Researcher: The starting design is an antibody Fv against a DUF3597 domain-containing protein. How does it sit?

Target: MTDKQPNLGIDGYPRKKQDDEKISQDVLALFNTPSGQEVLKYLRSITIDVISGANISDNELRHLEGQRYLVALIIRRMNHATSIKSKDNE

Starting design: VH: QVQLQESGPGLVKPSQTLSLSCTVSGGSISAVRYTWSWIRQYPGKGLEWIGYIYLDAVELYNPSLKSRITISQHTSENQFSLKLNSVTVADTAVYYCARVVLPFPSGELIAIWGQGTMVTVSS VL: QSVLTQPPSASGSPGQSVTISCTGTSSDGGRLTLVSWYQHHPGKAPKLIISEVNKRPSGVPDRFSGSKSGNTASLTVSGLQAEDEAEYYCSSYGARYAEVFGGGTKLTVL

Co-folded model of the target and the binder:
């Protein structure tokens, strides 16, 4: 068994670099519009920015962590695409 | 395996900014499903969670400290950092960095801590 | 500010069992969920010894066990050894998605 790490995209799945960058660019293009920004604000308000109630169960916490993870990946993709554009403008 | 090591000044004057780094070895700071956290321990007291950075995208901070904290990821150096502004004697503590695996959809919650670095706030 | 209450100290003789409690409040942030226990020897990094109420990470001896009943979690250390002398902290993955810690219990092995 080898110790080699797989070629992982920034979402943790195996991906070629150019495919990974294209996903980030598409995510940025979608969310960097006025309506995209409003949708992102909405998604954040029901996931990352939620203060869960005192009665939340262990299973509900795991479920909400999954939702927070997905929205955080959108932001990570946008940041990744922005860093690519900064290099290209040099 | 994965190891974390804090670094920074041991003495900081009141009203200055405390800056600490955490160097990750044996693993990648870009790995998914981890929070990269800062925790402190007051002299003779228990632990206090300061905050974390998640996916180099989301920061969550202890509400009591939120206005003074910045946590950042420095991917090229495989590090993350803590800046705590306007320190007072009350910020004297041992500061730890930690990597925490989130338990979803399944798996064990695993936490790896650094050795800690003592920071004294004094005139 | 800690919302989890632990006794400040506990003690036992070698070979005995000791149980350390961790009690949350019924208020926001005080409900016990994914409870963890950390062992901290002075000068060393804290070590996770119990996660998710009763799971032992790889490499943790089976004389450490955890349980939860109502809003109180318990860490039991059986077959006490001198090396078990340390500070023990409970934590919960709190209602605000932040880790909340107890005040710690200093365990002395007599």
């Amino acid at each position: 068994m080898t110790d080699k790490q797989p070629n992982l995209g920034i979402d943790g799945y195996p991906r070629k670099k150019q495919d990974d960058e294209k996903i980030s660019q598409d995510v940025l293009a979608l969310f960097n519009t006025p309506s995209g920004q409003e949708v992102l604000k909405y998604l954040r308000s029901i996931t990352i920015d939620v203060i869960s109630g005192a009665n939340i169960s262990d299973n509900e916490l795991r479920h909400l962590e999954g939702q927070r993870y997905l929205v955080a990946l959108i932001i990570r993709r946008m940041n990744h695409a922005t860093s690519i554009k900064s290099k290209d403008n040099e | 395996q994965v190891q974390l090591q804090e670094s920074g000044p041991g003495l900081v004057k009141p009203s200055q900014t405390l800056s600490l780094s955490c160097t990750v070895s044996g693993g990648s700071i870009s790995a998914v499903r981890y929070t990269w956290s800062w925790i402190r321990q007051y002299p003779g007291k228990g632990l206090e969670w300061i905050g974390y950075i998640y996916l180099d995208a989301v920061e969550l901070y202890n509400p009591s400290l939120k206005s003074r904290i910045t946590i950042s990821q420095h991917t090229s150096e495989n590090q993350f950092s803590l800046k705590l502004n306007s320190v007072t004697v009350a910020d004297t503590a041992v500061y730890y960095c930690a990597r925490v695996v989130l338990p979803f959809p399944s798996g064990e919650l695993i936490a790896i801590w650094g050795q800690g670095t003592m920071v004294t706030v004094s005139s | 500010q800690s919302v989890l209450t632990q006794p400040p100290s506990a003690s036992g003789s070698p070979g005995q069992s000791v149980t350390i409690s961790c009690t949350g409040t019924s208020s926001d942030g005080g409900r016990l969920t994914l409870v963890s226990w950390y062992q901290h020897h002075p000068g060393k990094a804290p070590k996770l010894i119990i996660s998710e109420v009763n799971k032992r990470p790889s490499g943790v001896p089976d004389r450490f066990s955890g349980s939860k009943s109502g809003n109180t979690a318990s860490l039991t250390v059986s077959g006490l050894q001198a090396e078990d002398e340390a500070e023990y902290y409970c934590s919960s993955y709190g209602a605000r998605y932040a880790e909340v810690f107890g005040g710690g219990t200093k365990l002395t092995v007599l």

Modeller: Every structure and binding effect here is predicted; none is measured. Numbering is sequential along each chain, and residues without VH or VL are the target's.

The Fv lies along a helix. VH Tyr54, Leu55, Ala57 and Val58 cover a largely hydrophobic patch around Tyr69, Ala72 and Ile75. VH Phe104 and VL Tyr93 meet Glu65, while VL Glu52 pairs with Arg62.

Researcher: Does VH L55W with VL R96V strengthen binding?

Modeller: No, predicted binding is far weaker. VH Leu55 nestles among Tyr69, Ala72, Leu73 and Arg76, and VL Arg96 touches Ile51. The variant has no reliable placement. Tryptophan may be too bulky, though either swap could be responsible.

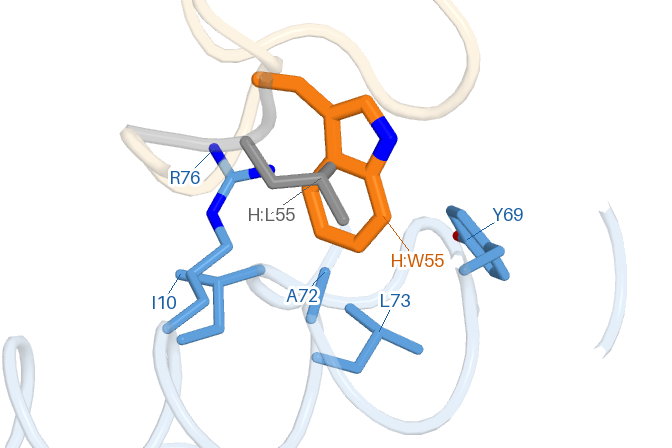
VH L55W overlaid on the parent's pose by Tyr69, Ala72, Leu73 and Arg76, with old side chains gray, new ones orange and target residues blue. Here and below, any dashes link polar atoms that lie close in one sampled model; the text goes by what most predictions agree on, which may be fewer bonds.

Researcher: Is VH E108Y with VL R96K worth pursuing?

Modeller: Yes, it is predicted to bind better and becomes the parent. VL Lys96 keeps the Ile51 contact, and VH Arg33 now reaches Tyr69. Neither residue at VH 108 steadily touches the target, so the swapped residues' contacts don't explain the gain.

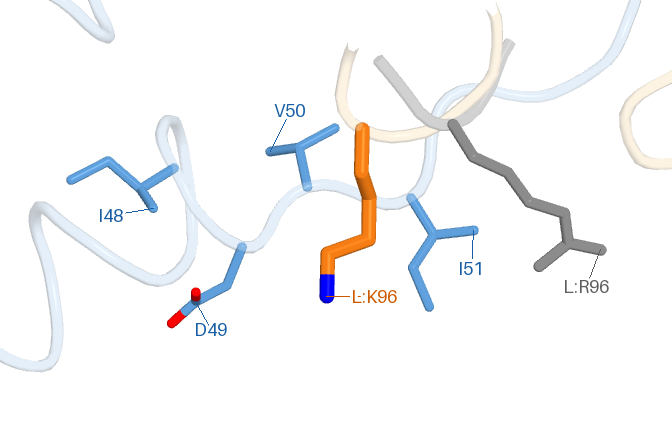
VL R96K beside Ile48, Asp49, Val50 and Ile51.

Researcher: Does VH R33G with VL R31K bind more or less avidly than the parent?

Modeller: Less avidly, by prediction. Glycine gives up the Tyr69 contact. Lysine still touches Ala54 but loses arginine's hydrogen bond to its backbone. Both long arginines may be useful for their reach.

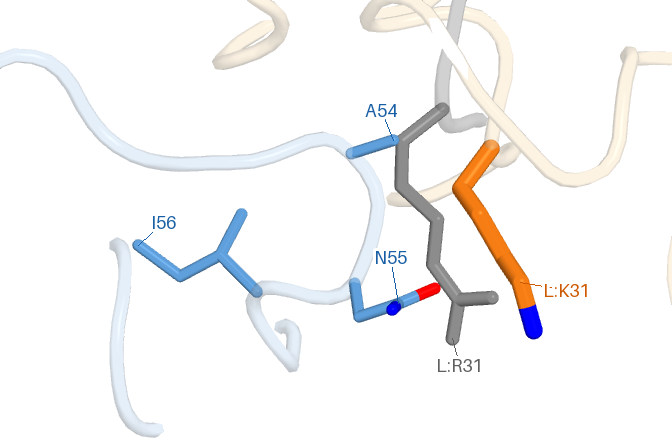
VL R31K beside Ala54, Asn55 and Ile56.

Researcher: What happens with VH S30D and VL A95R/Y97R?

Modeller: Predicted binding stays about level, so the parent stands. VH Asp30 adds a salt bridge to Arg76, and VL 95 still only grazes Ser52. VL Arg97 bonds to Ile48's backbone but abandons Leu64 and Glu65 and puts positive charge near Arg68. Gains and losses may cancel.

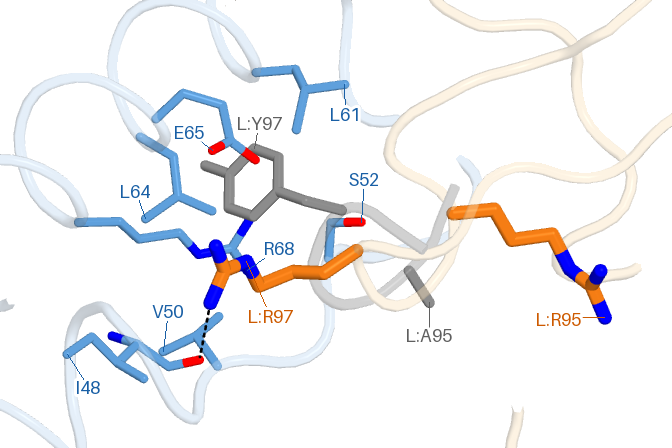
VL A95R/Y97R with Ile48, Ser52, Leu64, Glu65 and Arg68.

Researcher: Your verdict on VH Y54R/F104I: tighter, looser or the same?

Modeller: Much looser in the prediction, with no dependable pose. VH Tyr54 covers Tyr69 and Ala72, while VH Phe104 lies over Glu65, Gly66 and Tyr69. Charge on the hydrophobic patch could hurt, as could losing a flat ring over glycine.

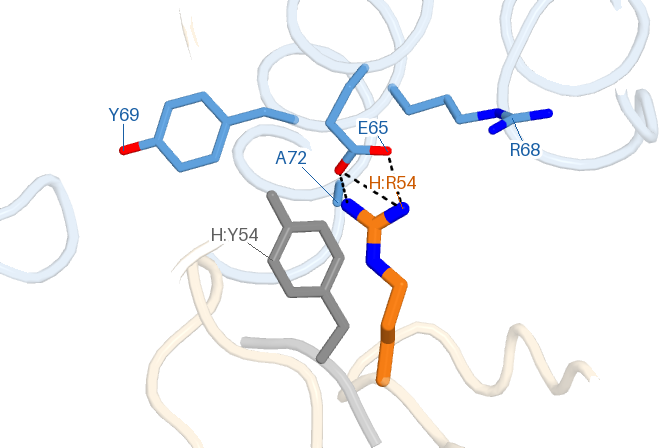
VH Y54R with Glu65, Arg68, Tyr69 and Ala72.

Researcher: True or false: with VH S30D and VL L32V/Y93N, binding falls below the parent's.

Modeller: True, it is predicted to fall far below, with no settled pose. VH S30D was tolerated earlier, which casts suspicion on the VL swaps. Yet VL Leu32 only brushes Asp58, and VL Tyr93 now only skims Leu61, Glu65 and Arg68, so contacts explain little.

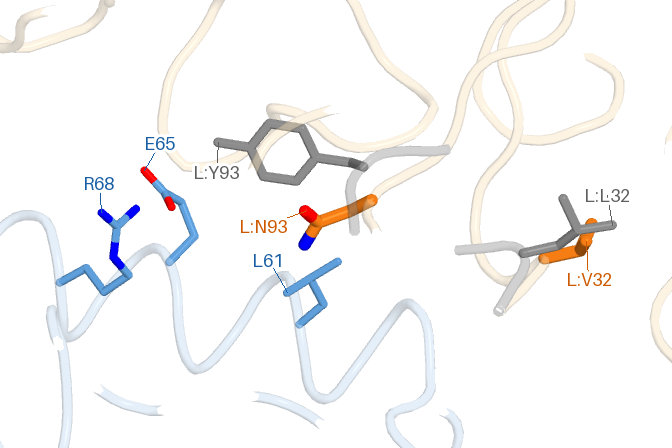
VL L32V/Y93N overlaid on the parent's pose, with Leu61, Glu65 and Arg68.

Researcher: Does VH A57L with VL L34V/K96R strengthen the hold?

Modeller: No, the modelled hold is far weaker and the placement uncertain. VH Ala57 fits against Ile75 and Arg76, where leucine may lack room. Valine may also fall short of VL Leu34's reach to Asp58 and Leu61. VL K96R restores the starting residue beside Ile51.

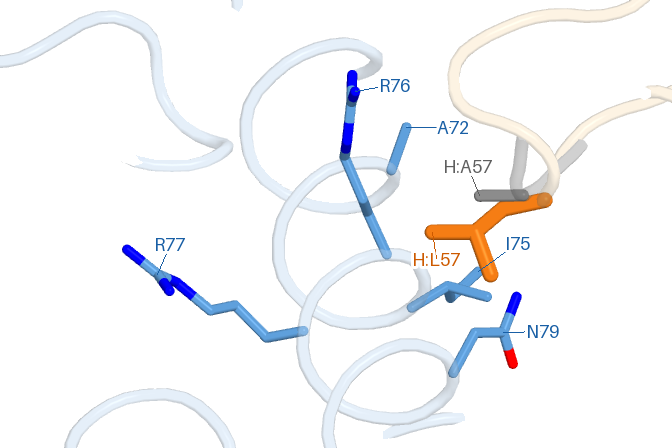
VH A57L overlaid on the parent's pose near Ala72, Ile75 and Arg76.

Researcher: Is VH Y52W with VL Y97I worth taking further?

Modeller: No, it is expected to bind worse. VH Tyr52's hydrogen bond to Arg68 disappears with its hydroxyl, and VL Tyr97's contacts with Leu64, Glu65 and Arg68 go too. Neither replacement steadily touches the target.

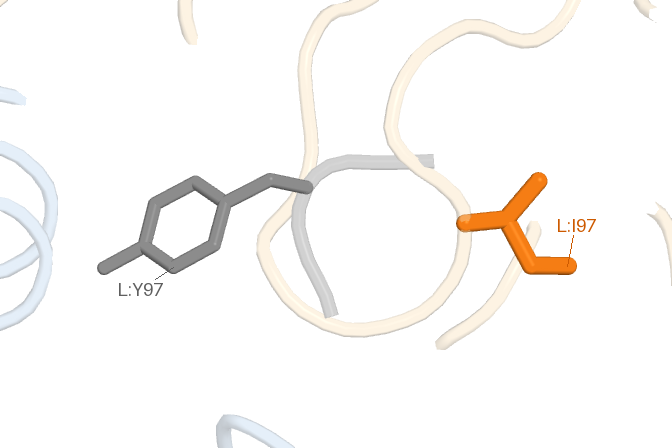
VL Y97I, with the parent overlaid on the new pose and no target residue close enough to draw.

Researcher: Does VL L32M/L34M bind more or less avidly?

Modeller: About equally, by prediction, so the parent stays. VL Met32 loses a faint Asp58 contact. VL Met34 drops a backbone hydrogen bond to Asp58 but touches Asp58, Leu61 and Arg62, so a flexible hydrophobic chain seems acceptable there.

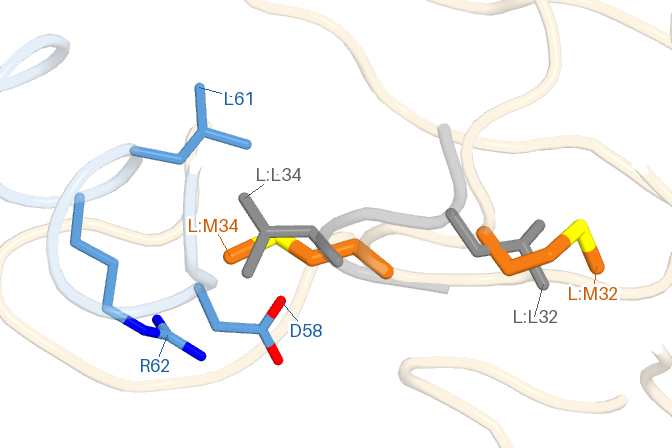
VL L32M/L34M with Asp58, Leu61 and Arg62.

Researcher: What happens with VH Y54L/L102F and VL Y93R?

Modeller: Predicted binding improves, making this the parent. VH Leu54 still covers Tyr69 and Ala72, so a ring seems unnecessary there. VH Phe102 keeps Glu65 and adds Tyr69. VL Arg93 turns a glancing contact into a salt bridge with Glu65 and rests on Leu61. Together these apparently outweigh losses such as VH Pro103's backbone bond to Arg62.

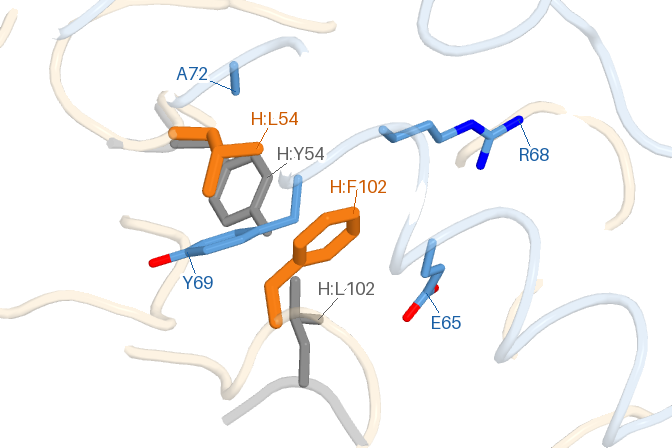
VH Y54L/L102F with Glu65, Arg68, Tyr69 and Ala72.

Researcher: And your verdict on VH V32I/F102W with VL L34I?

Modeller: Far looser, as modelled, with no trustworthy pose. In the parent, VH Val32 meets Asp11 and Gly12, VH Phe102 meets Glu65 and Tyr69, and VL Leu34 meets Asp58, Leu61 and Arg62. Added bulk or altered branching could upset any of these fits.

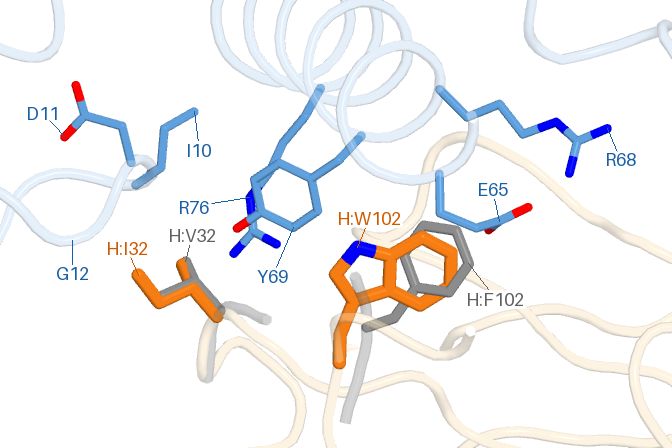
VH V32I/F102W with Asp11, Gly12, Glu65 and Tyr69.

Researcher: True or false: VH V32I with VL L34I binds less well than the parent.

Modeller: True, predicted binding is weaker. VH Ile32 only grazes its neighbours, and VL Ile34 loses Leu61 and the backbone bond to Asp58. The previous trial differs only by VH F102W and fares far worse, suggesting tryptophan is too large there, at least alongside these swaps.

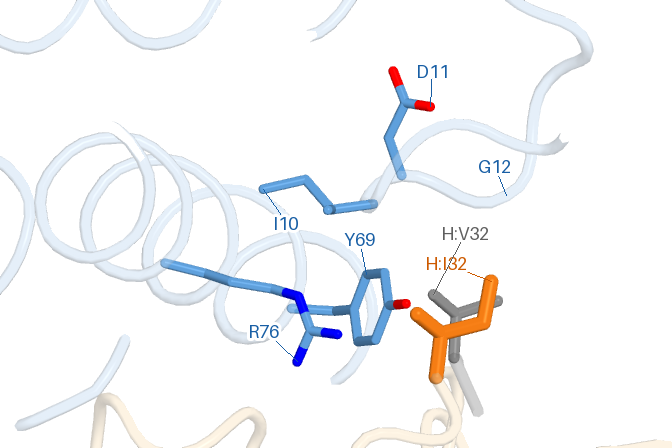
VH V32I with Ile10, Asp11, Gly12, Tyr69 and Arg76.

Researcher: Does VH L55M with VL R93T strengthen binding?

Modeller: No, computed binding is far weaker, without a convincing pose. Threonine cannot form VL Arg93's salt bridge to Glu65, and methionine may fit less snugly than leucine between Tyr69 and Arg76. Their effects can't be separated.

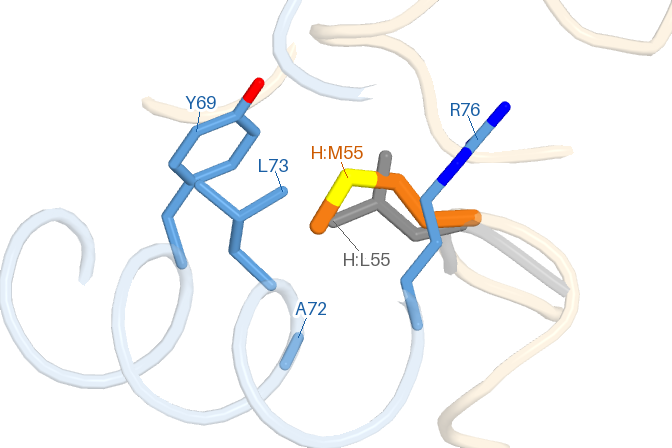
VH L55M with Tyr69, Ala72, Leu73 and Arg76.

Researcher: Is VH S30D/A57I with VL S27E worth pursuing?

Modeller: No, it is predicted to bind far worse and finds no clear pose. VH Ser30 has a backbone hydrogen bond with Arg76, and VL Ser27 has no lasting contact. Crowding against Ile75 and Arg76 is plausible, since both trials enlarging VH Ala57 fare badly, though neither isolates it.

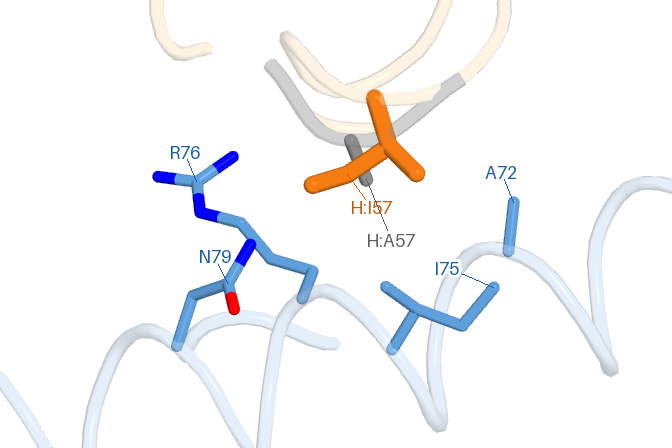
VH A57I with Ala72, Ile75, Arg76 and Asn79.

Researcher: Does VH T35Y with VL Y97I bind more or less avidly?

Modeller: More avidly, by prediction, and both swaps are kept. VH Tyr35 hydrogen-bonds to Glu65, which threonine didn't reach. VH Phe102 shifts from Tyr69 to Leu61, and VH Phe104 gains Glu65 and Tyr69. VL Ile97 gives up tyrosine's backbone bonds to Thr47 and Ile48 and its Arg68 contact. VL Y97I also featured in a weaker variant, so VH Tyr35 is the likelier contributor, though the parents differ.

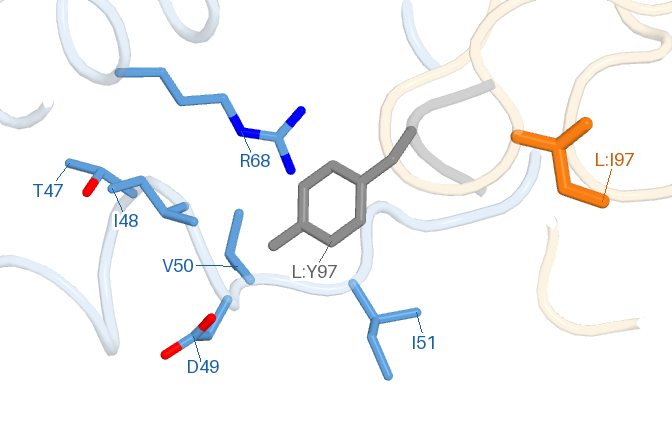
VL Y97I with Thr47, Ile48, Ile51 and Arg68.

Researcher: Which design is best overall?

Modeller: That last one, carrying VH T35Y/Y54L/L102F/E108Y and VL Y93R/R96K/Y97I. It has a confident modelled interface and far better predicted binding than the start.

Final design: VH: QVQLQESGPGLVKPSQTLSLSCTVSGGSISAVRYYWSWIRQYPGKGLEWIGYILLDAVELYNPSLKSRITISQHTSENQFSLKLNSVTVADTAVYYCARVVFPFPSGYLIAIWGQGTMVTVSS VL: QSVLTQPPSASGSPGQSVTISCTGTSSDGGRLTLVSWYQHHPGKAPKLIISEVNKRPSGVPDRFSGSKSGNTASLTVSGLQAEDEAEYYCSSRGAKIAEVFGGGTKLTVL

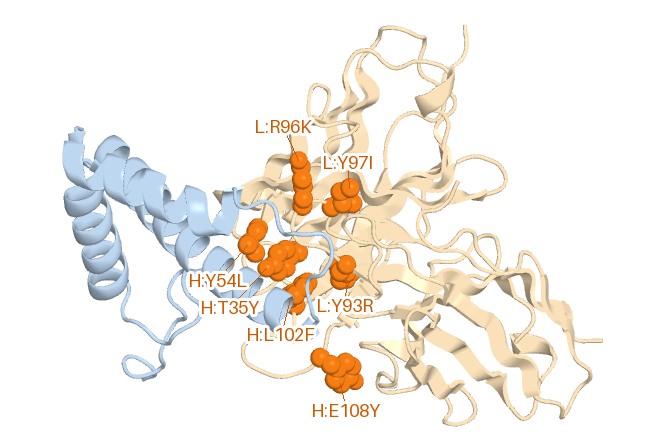
The final complex, target pale blue and binder pale orange, with side chains that differ from the start as orange spheres.

Researcher: What does this target want from a binder?

Modeller: The predictions favor compact hydrophobic side chains on the patch from Tyr69 to Arg76: leucines at VH 54 and 55, alanine at VH 57 and valine at VH 58. They favor phenylalanines at VH 102 and 104 around Glu65, with a hydrogen-bond donor such as VH Tyr35 reaching it. VL Arg93 pairs with Glu65 when introduced, though that bridge is absent from the final model.

Around this core, keep VH Val32 by Asp11, VH Arg33 on Tyr69, VL Arg31 by Ala54, VL Glu52 opposite Arg62, and leucine or methionine at VL 34. Since the swaps came in groups, the cautions are inferences: avoid bulk at VH 55, 57 and 102, charge at VH 54, β-branching at VL 34 and short polar residues at VL 93.